The nanobody covered a patch of a cupin type-2 domain-containing protein from the Parcubacteria group, made up of loops, strand residues and short helices. The patch drew on both ends of the target chain and mixed hydrophobic side chains with charged and polar ones. All structures and binding effects described here were predicted by computation, and none was measured in the lab.

Target sequence: MKYFRANQHDVIDNINFRNVVYTAKHIQIVFMSVPAGEEIGEEVHDKHDQTFVIVAGEAKVIIGAEKIPVHPGDLIVIPVGVYHNVKSLGPHDLKMYSFCSPPHHPPKTIHPTRESAVSFQEH

Starting nanobody: EVQLVESGGGLVQAGGSLRLFCAASGFTFSDYHMAWLRQAPGKRREWVALIDEDGRIYYADSVKDRFTISRDNAKNTVSLQMNSLKPEDTAIYFCARQGEGPKILWGQGTQVTVSS

This is the structural model for those sequences.
Amino acid sequence: MKYFRANQHDVIDNINFRNVVYTAKHIQIVFMSVPAGEEIGEEVHDKHDQTFVIVAGEAKVIIGAEKIPVHPGDLIVIPVGVYHNVKSLGPHDLKMYSFCSPPHHPPKTIHPTRESAVSFQEH
Amino acid sequence: EVQLVESGGGLVQAGGSLRLFCAASGFTFSDYHMAWLRQAPGKRREWVALIDEDGRIYYADSVKDRFTISRDNAKNTVSLQMNSLKPEDTAIYFCARQGEGPKILWGQGTQVTVSS
Repeated sequence: MKYFRANQHDVIDNINFRNVVYTAKHIQIVFMSVPAGEEIGEEVHDKHDQTFVIVAGEAKVIIGAEKIPVHPGDLIVIPVGVYHNVKSLGPHDLKMYSFCSPPHHPPKTIHPTRESAVSFQEH
Repeated sequence: EVQLVESGGGLVQAGGSLRLFCAASGFTFSDYHMAWLRQAPGKRREWVALIDEDGRIYYADSVKDRFTISRDNAKNTVSLQMNSLKPEDTAIYFCARQGEGPKILWGQGTQVTVSS
């Protein structure tokens, strides 16, 4: 595949909690939708940096005691080794995409809900 | 041309059953996740069931144990068996194709109406 191209409308149209839409050698692109009032869940990554780009909805990124409000158009990088969470504040769903650098999830991973993502990762 | 065509919708009494079908054409069917979603009047589209390209199956809690998704890669079809139907299952049901790439492909939908 020669290239990947998407628009912010494609991110807004995504209804899956996690959808790995493209996996290259050095980066992976993931579309995310987090329902209003829900969250990604606290995590830390030992092998990749993660960039989030907010497309729609209001959220806060939690790093230790810091609660960082993020808005549509914002970009935030969470370096490897940093514990974090992302909470969707509402009233609208949080629509965003992320880069995993290098790739983290199996290609084509799809999790319709947070619950389905937790079931996969408990092993 | 890539197409998804739903069928099997209709009017059914509460406690009854329906089987929905989705016929796919114009792409390599076995390479994609297939899903059913639904939209009731005045509500947002919600996820119902998904069967991934490896055959793993996921259900929304509201339909678990009542609905069964299956796929037939030889016939390029995905189906949804709906048992013990309730009035709250009334909606337009959509077949969806998902996979690598930014876009979700939708069918036009089929109406399911469950009368009390």

Residues are numbered sequentially along each chain, not by an antibody scheme. In the starting model, the binder's CDR3 lay against the target's N-terminal region, from F4 to F31, and also reached target K108 and I110. CDR1 met the same K108 and I110, and CDR2 ran along the target from K108 to F120. The framework took part too: binder L37 touched target I15, binder W47 rested on target P112 and T113, and binder R44 formed a salt bridge with target D93. Each candidate was made from the current lead, initially this starting design, and was compared with it.

E100I, in CDR3, was predicted to diminish binding sharply. The binder's glutamate had rested against target K108, and with isoleucine the model could no longer place the nanobody reliably. The mutation removed a negative charge beside a lysine and put a branched hydrophobic group in its place, and either change could have been responsible. It was not kept.

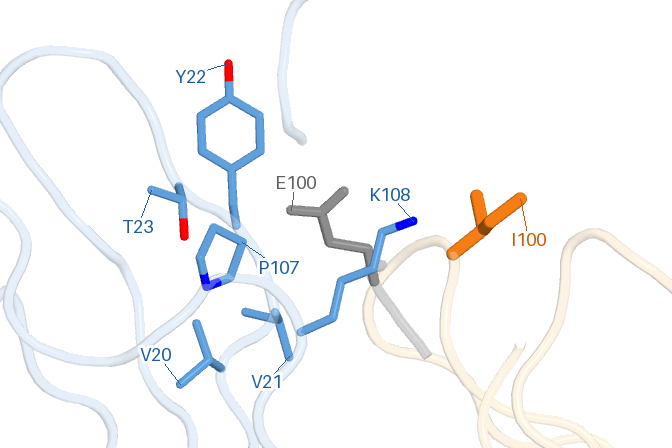
E100I near target V21, T23 and K108, with the old side chain in gray, the new one in orange and target residues in blue. Here and below, any dashes link polar atoms that lie close in one sampled model; only those that persist from model to model count as bonds in the text.

With E100V, the nanobody was also predicted to bind much worse. No dependable binding mode emerged to replace the one in which the glutamate met target K108. Since valine is smaller than isoleucine, bulk alone seemed an unlikely cause. Both residues lack charge and branch close to the backbone, which suggested that the position preferred a flexible, polar side chain.

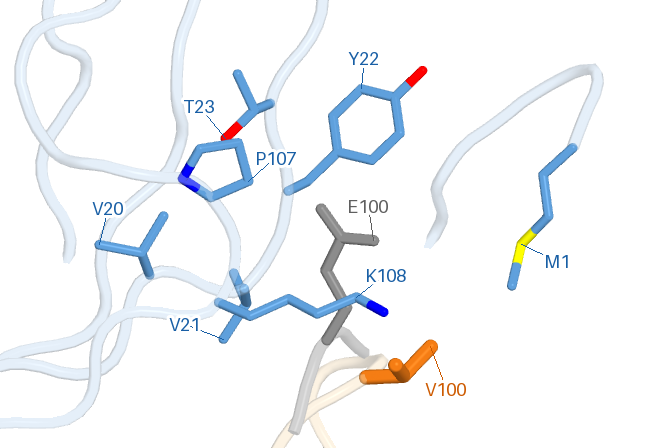
E100V, shown with target V21, T23, P107 and K108.

The CDR2 mutation R56Y was predicted to diminish binding greatly. Arginine had leaned on target F120, in a helix near the C-terminus, whereas the tyrosine candidate had no well-defined position on the target. Aromatic rings often pair well, but here a stiff, neutral ring may have been a poor substitute for a flexible cation.

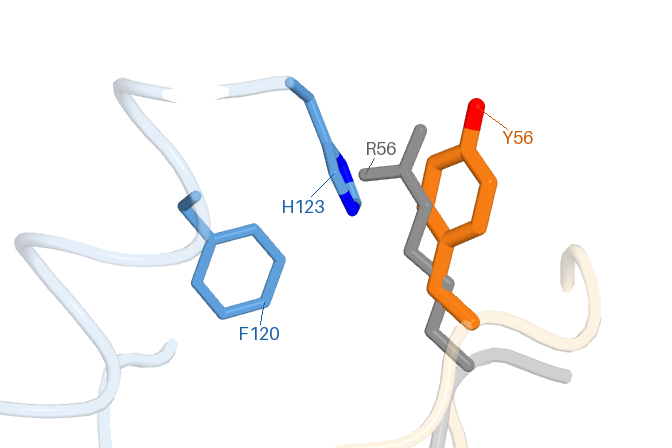
R56Y beside target F120 and H123.

Much worse binding was predicted for P102I. This CDR3 proline nestled among target F4, A6, D10 and F31, and the complex became uncertain when isoleucine replaced it. Hydrophobic character was apparently not enough. Proline is compact and also restricts the backbone, so it may have held the loop in a shape that fitted this site.

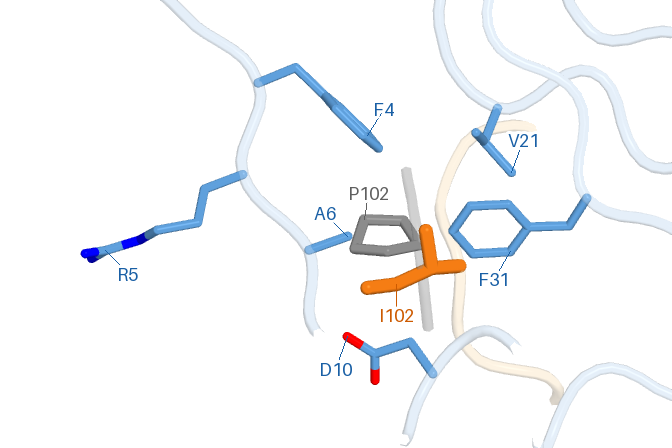
P102I among target F4, A6, D10 and F31.

R56K was predicted to boost binding, and it became the current lead. Lysine only grazed target F120, where arginine had made firmer contact, so the contacts did not explain the gain. Taken with the tyrosine result, it suggested that a flexible, positively charged side chain suited the position more than a broad surface against the target's ring did.

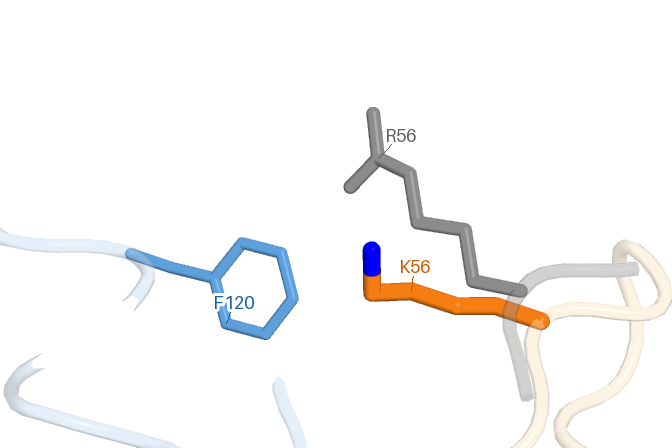
R56K next to target F120.

Shortening a CDR2 side chain with L50V was predicted to diminish binding severely. Leucine had lain against target I110 and P112, and the valine candidate could not be positioned with any certainty. Valine is just as nonpolar but has less reach, so it probably left a gap over these hydrophobic loop residues.

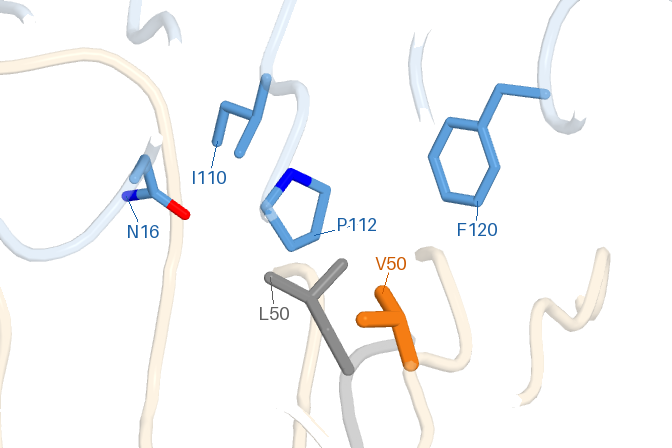
L50V with target N16, I110, P112 and F120.

The P102Y candidate was predicted to bind far worse than the current lead. The proline's fit against target F4, A6, D10 and F31 gave way to an unresolved binding mode. The target's phenylalanines might seem to invite another aromatic ring, but tyrosine is much larger than proline and, like isoleucine, lacks its backbone constraint.

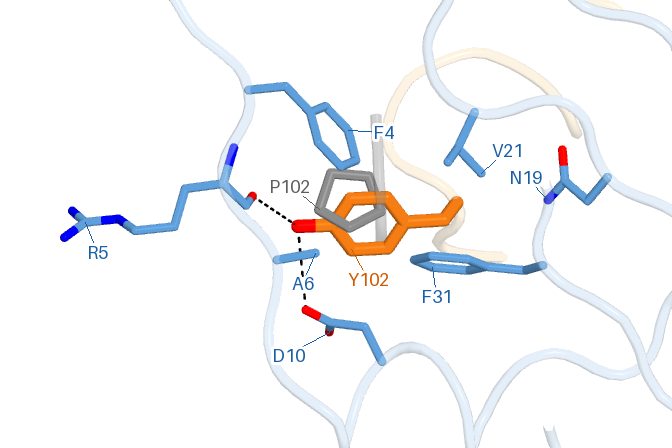
P102Y surrounded by target F4, A6, D10, N19 and F31.

G101M left predicted binding essentially unchanged. The backbone of this CDR3 glycine formed a hydrogen bond with the backbone of target V21, a strand residue, and methionine preserved it. Binder E100 also gained a hydrogen bond to target T23, with no overall benefit. A contact made through the main chain can survive a change of side chain, which may explain the tolerance. The current lead kept its glycine.

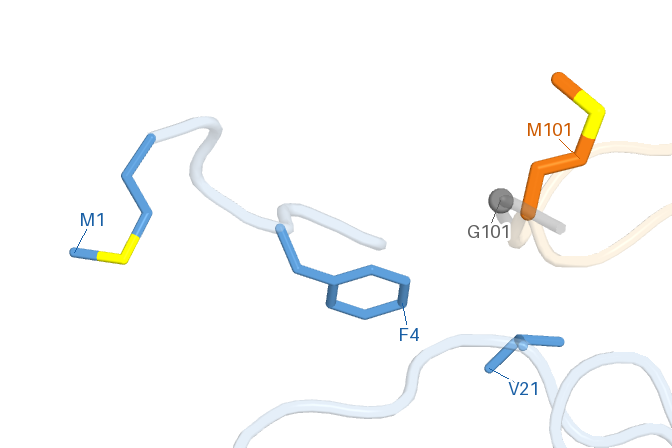
G101M alongside target M1, F4 and V21.

Removing a CDR3 side chain through K103G was predicted to diminish binding. Lysine had lain along target D10 and formed a salt bridge with it, while glycine scarcely reached that residue. The lost charge pair was the simplest explanation, although glycine may also have loosened the loop.

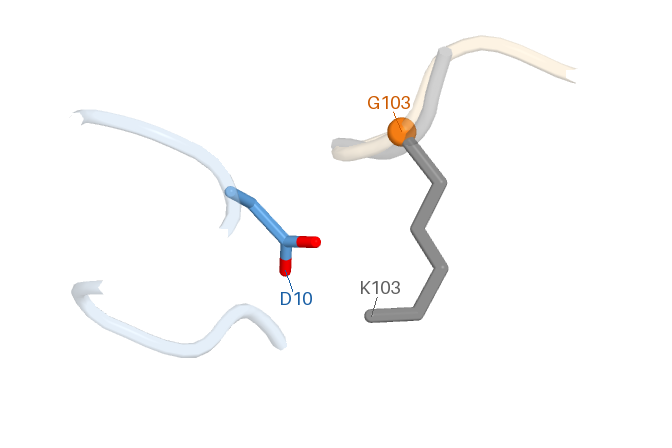
K103G opposite target D10.

For P102S, the prediction was much worse binding. Once serine took the proline's place among target F4, A6, D10 and F31, the model found no convincing arrangement for the complex. A small residue thus fared as poorly as the larger ones, pointing to a need for proline's particular shape and rigidity rather than a simple size limit.

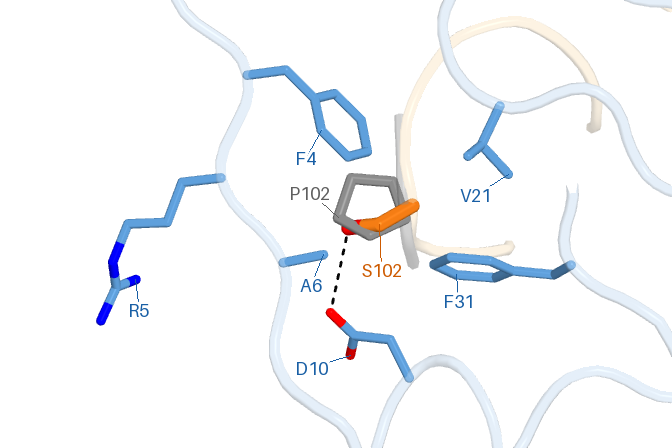
P102S with target F4, A6, D10 and F31.

Reversing a charge in CDR2 with D52R was predicted to boost binding. The aspartate had no consistent contact with the target, but the longer arginine reached target I110 and lay against it. Elsewhere, the backbone of binder G99 gained a hydrogen bond to target N19 and binder W106 met target I15, while binder E53 lost its salt bridge to target K108. These scattered changes suggested that the nanobody had settled slightly differently, so the benefit may not have been purely local. The current lead now carried R56K+D52R.

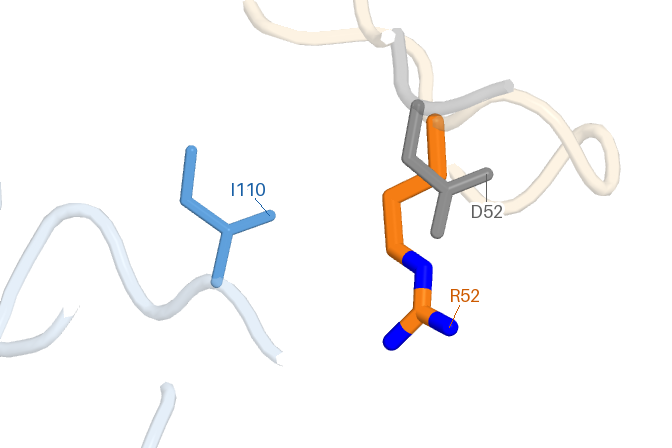
D52R beside target I110.

L50V, made this time on the lead containing R52, was again predicted to diminish binding greatly. Leucine had still been touching target I110 and P112, and valine again left the nanobody's placement in doubt. The nearby arginine evidently did not make up for the shorter side chain, which strengthened the case that reach mattered here.

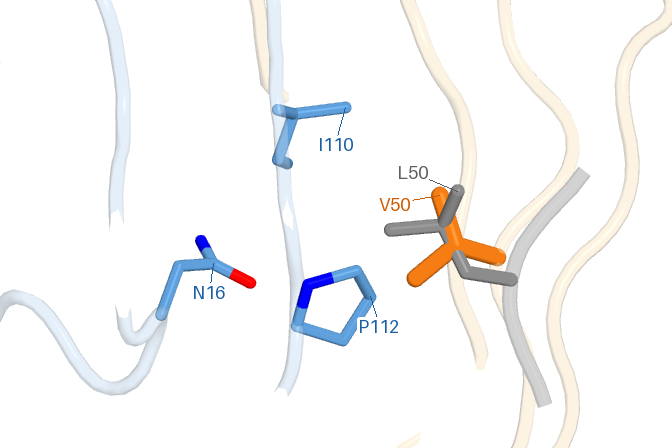
L50V near target N16, I110 and P112.

Adding a methyl group to CDR3 through G99A was predicted to make the nanobody bind far worse. Glycine's backbone had been hydrogen-bonded to target N19, and the alanine candidate yielded no trustworthy complex. Unlike position 101, this site may have had no room for a side chain, or may have needed backbone angles that only glycine adopts easily.

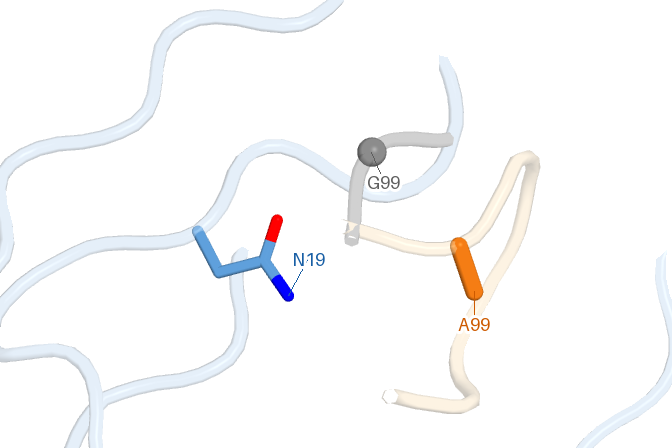
G99A next to target N19.

The K103N candidate was predicted to bind worse. Asparagine formed a hydrogen bond with target D10 in place of the lysine's salt bridge and side-chain contact. Other interactions disappeared as well: binder G99 with target N19, binder P102 with target F31, and binder W106 with target I15. Together with K103G, this suggested that a long, positive side chain on target D10 helped to seat CDR3 in a way that a neutral one could not.

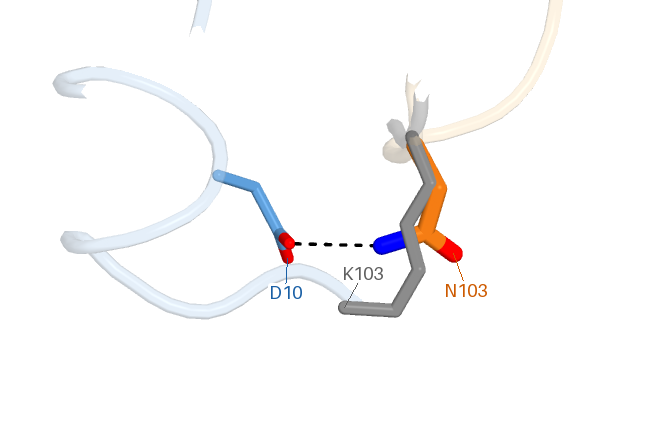
K103N facing target D10.

Y58F, in CDR2, made little difference to predicted binding. In the current lead, the tyrosine lay against target P112, S116 and F120, and phenylalanine touched the same residues. The ring therefore appeared to do the work, with little help from the hydroxyl. The mutation was not carried forward.

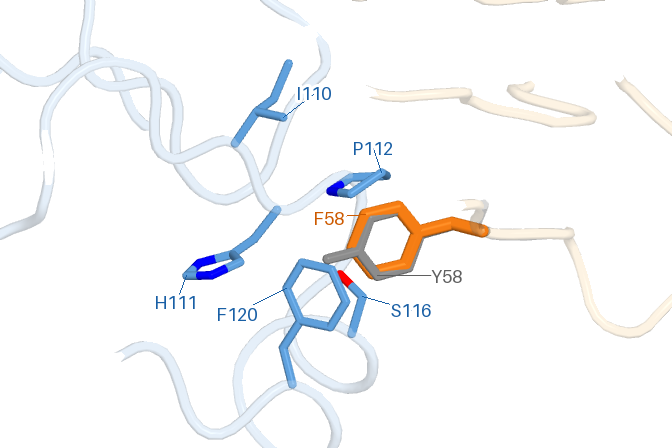
Y58F against target P112, S116 and F120.

In CDR1, H33G was predicted to diminish binding drastically. Histidine had formed a hydrogen bond to the backbone of target K108 and had rested on both that residue and target I110. Glycine has no side chain for either role, and the modelled complex was no longer reliable. This candidate could not show whether the polar contact or the ring's bulk mattered more.

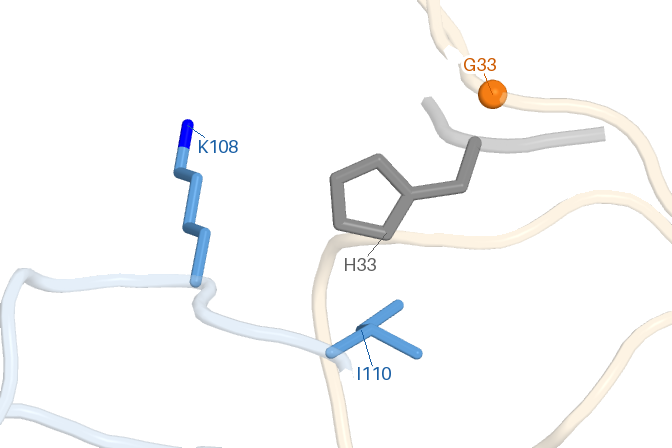
H33G with target K108 and I110.

Y58W was predicted to boost binding substantially. Tryptophan kept the tyrosine's contacts with target P112, S116 and F120 and extended to target T113. Binder W47 meanwhile gave up its own contact with target T113, came to rest on target I15 and N16, and formed a hydrogen bond to the backbone of that isoleucine. Given that phenylalanine had been neutral, the gain plausibly came from the larger ring covering more surface, together with the new contacts of W47. The mutation joined R56K+D52R in the current lead.

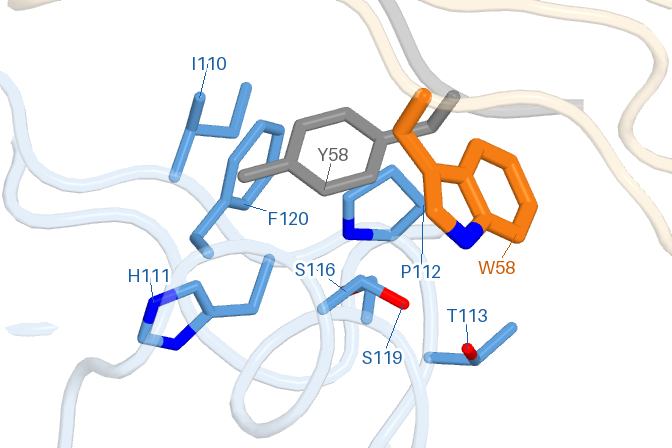
Y58W with target P112, T113, S116 and F120.

P102N was predicted to bind much worse than the current lead. Asparagine retained the proline's contacts with target F4, A6, D10 and F31 and even added a hydrogen bond to target D10, but binder G99 lost its backbone hydrogen bond to target N19. The local contacts alone did not account for so large a decline. As with the other replacements, the likely cost was losing a rigid ring that shaped CDR3, and burying a polar amide near phenylalanines may have added to it.

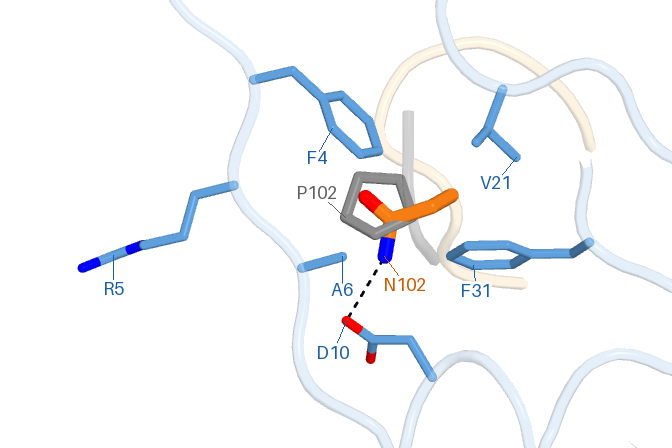
P102N amid target F4, A6, D10 and F31.

The best design overall was D52R+R56K+Y58W, with all its mutations in CDR2. It was predicted to bind far better than the starting nanobody, and its interface was modelled with confidence. In that model, binder R52 lay against target I110 and F120 and also formed a salt bridge with target E122.

Final nanobody: EVQLVESGGGLVQAGGSLRLFCAASGFTFSDYHMAWLRQAPGKRREWVALIREDGKIWYADSVKDRFTISRDNAKNTVSLQMNSLKPEDTAIYFCARQGEGPKILWGQGTQVTVSS

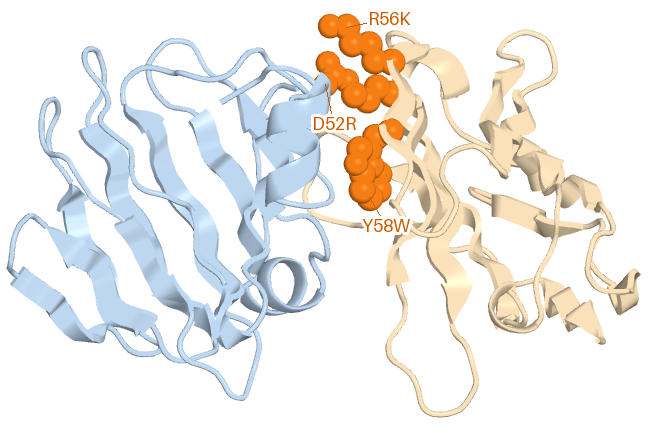
The whole final complex, with the target in pale blue, the binder in pale orange and the side chains that differ from the start as orange spheres.

On this target, the predictions favored a binder that kept CDR3 closely fitted to the N-terminal region. That meant glycine at 99 for the backbone contact with target N19, proline at 102 against target F4, A6, D10 and F31, and lysine at 103 to pair with target D10. Glutamate was preferred at 100, beside target K108, while position 101 bonded to target V21 through its backbone and accepted methionine without gain. The framework contacts with target I15 and D93, made by binder L37 and R44, persisted but were never tested by mutation.

Along the target's C-terminal loop and helix, the predictions favored histidine at binder position 33, the full length of leucine at 50, arginine at 52, lysine at 56 and a large aromatic ring at 58, where tryptophan did best. They argued against replacing P102, adding a side chain at 99, putting branched hydrophobic residues at 100, neutralizing K103, shrinking H33 or L50, and placing tyrosine at 56.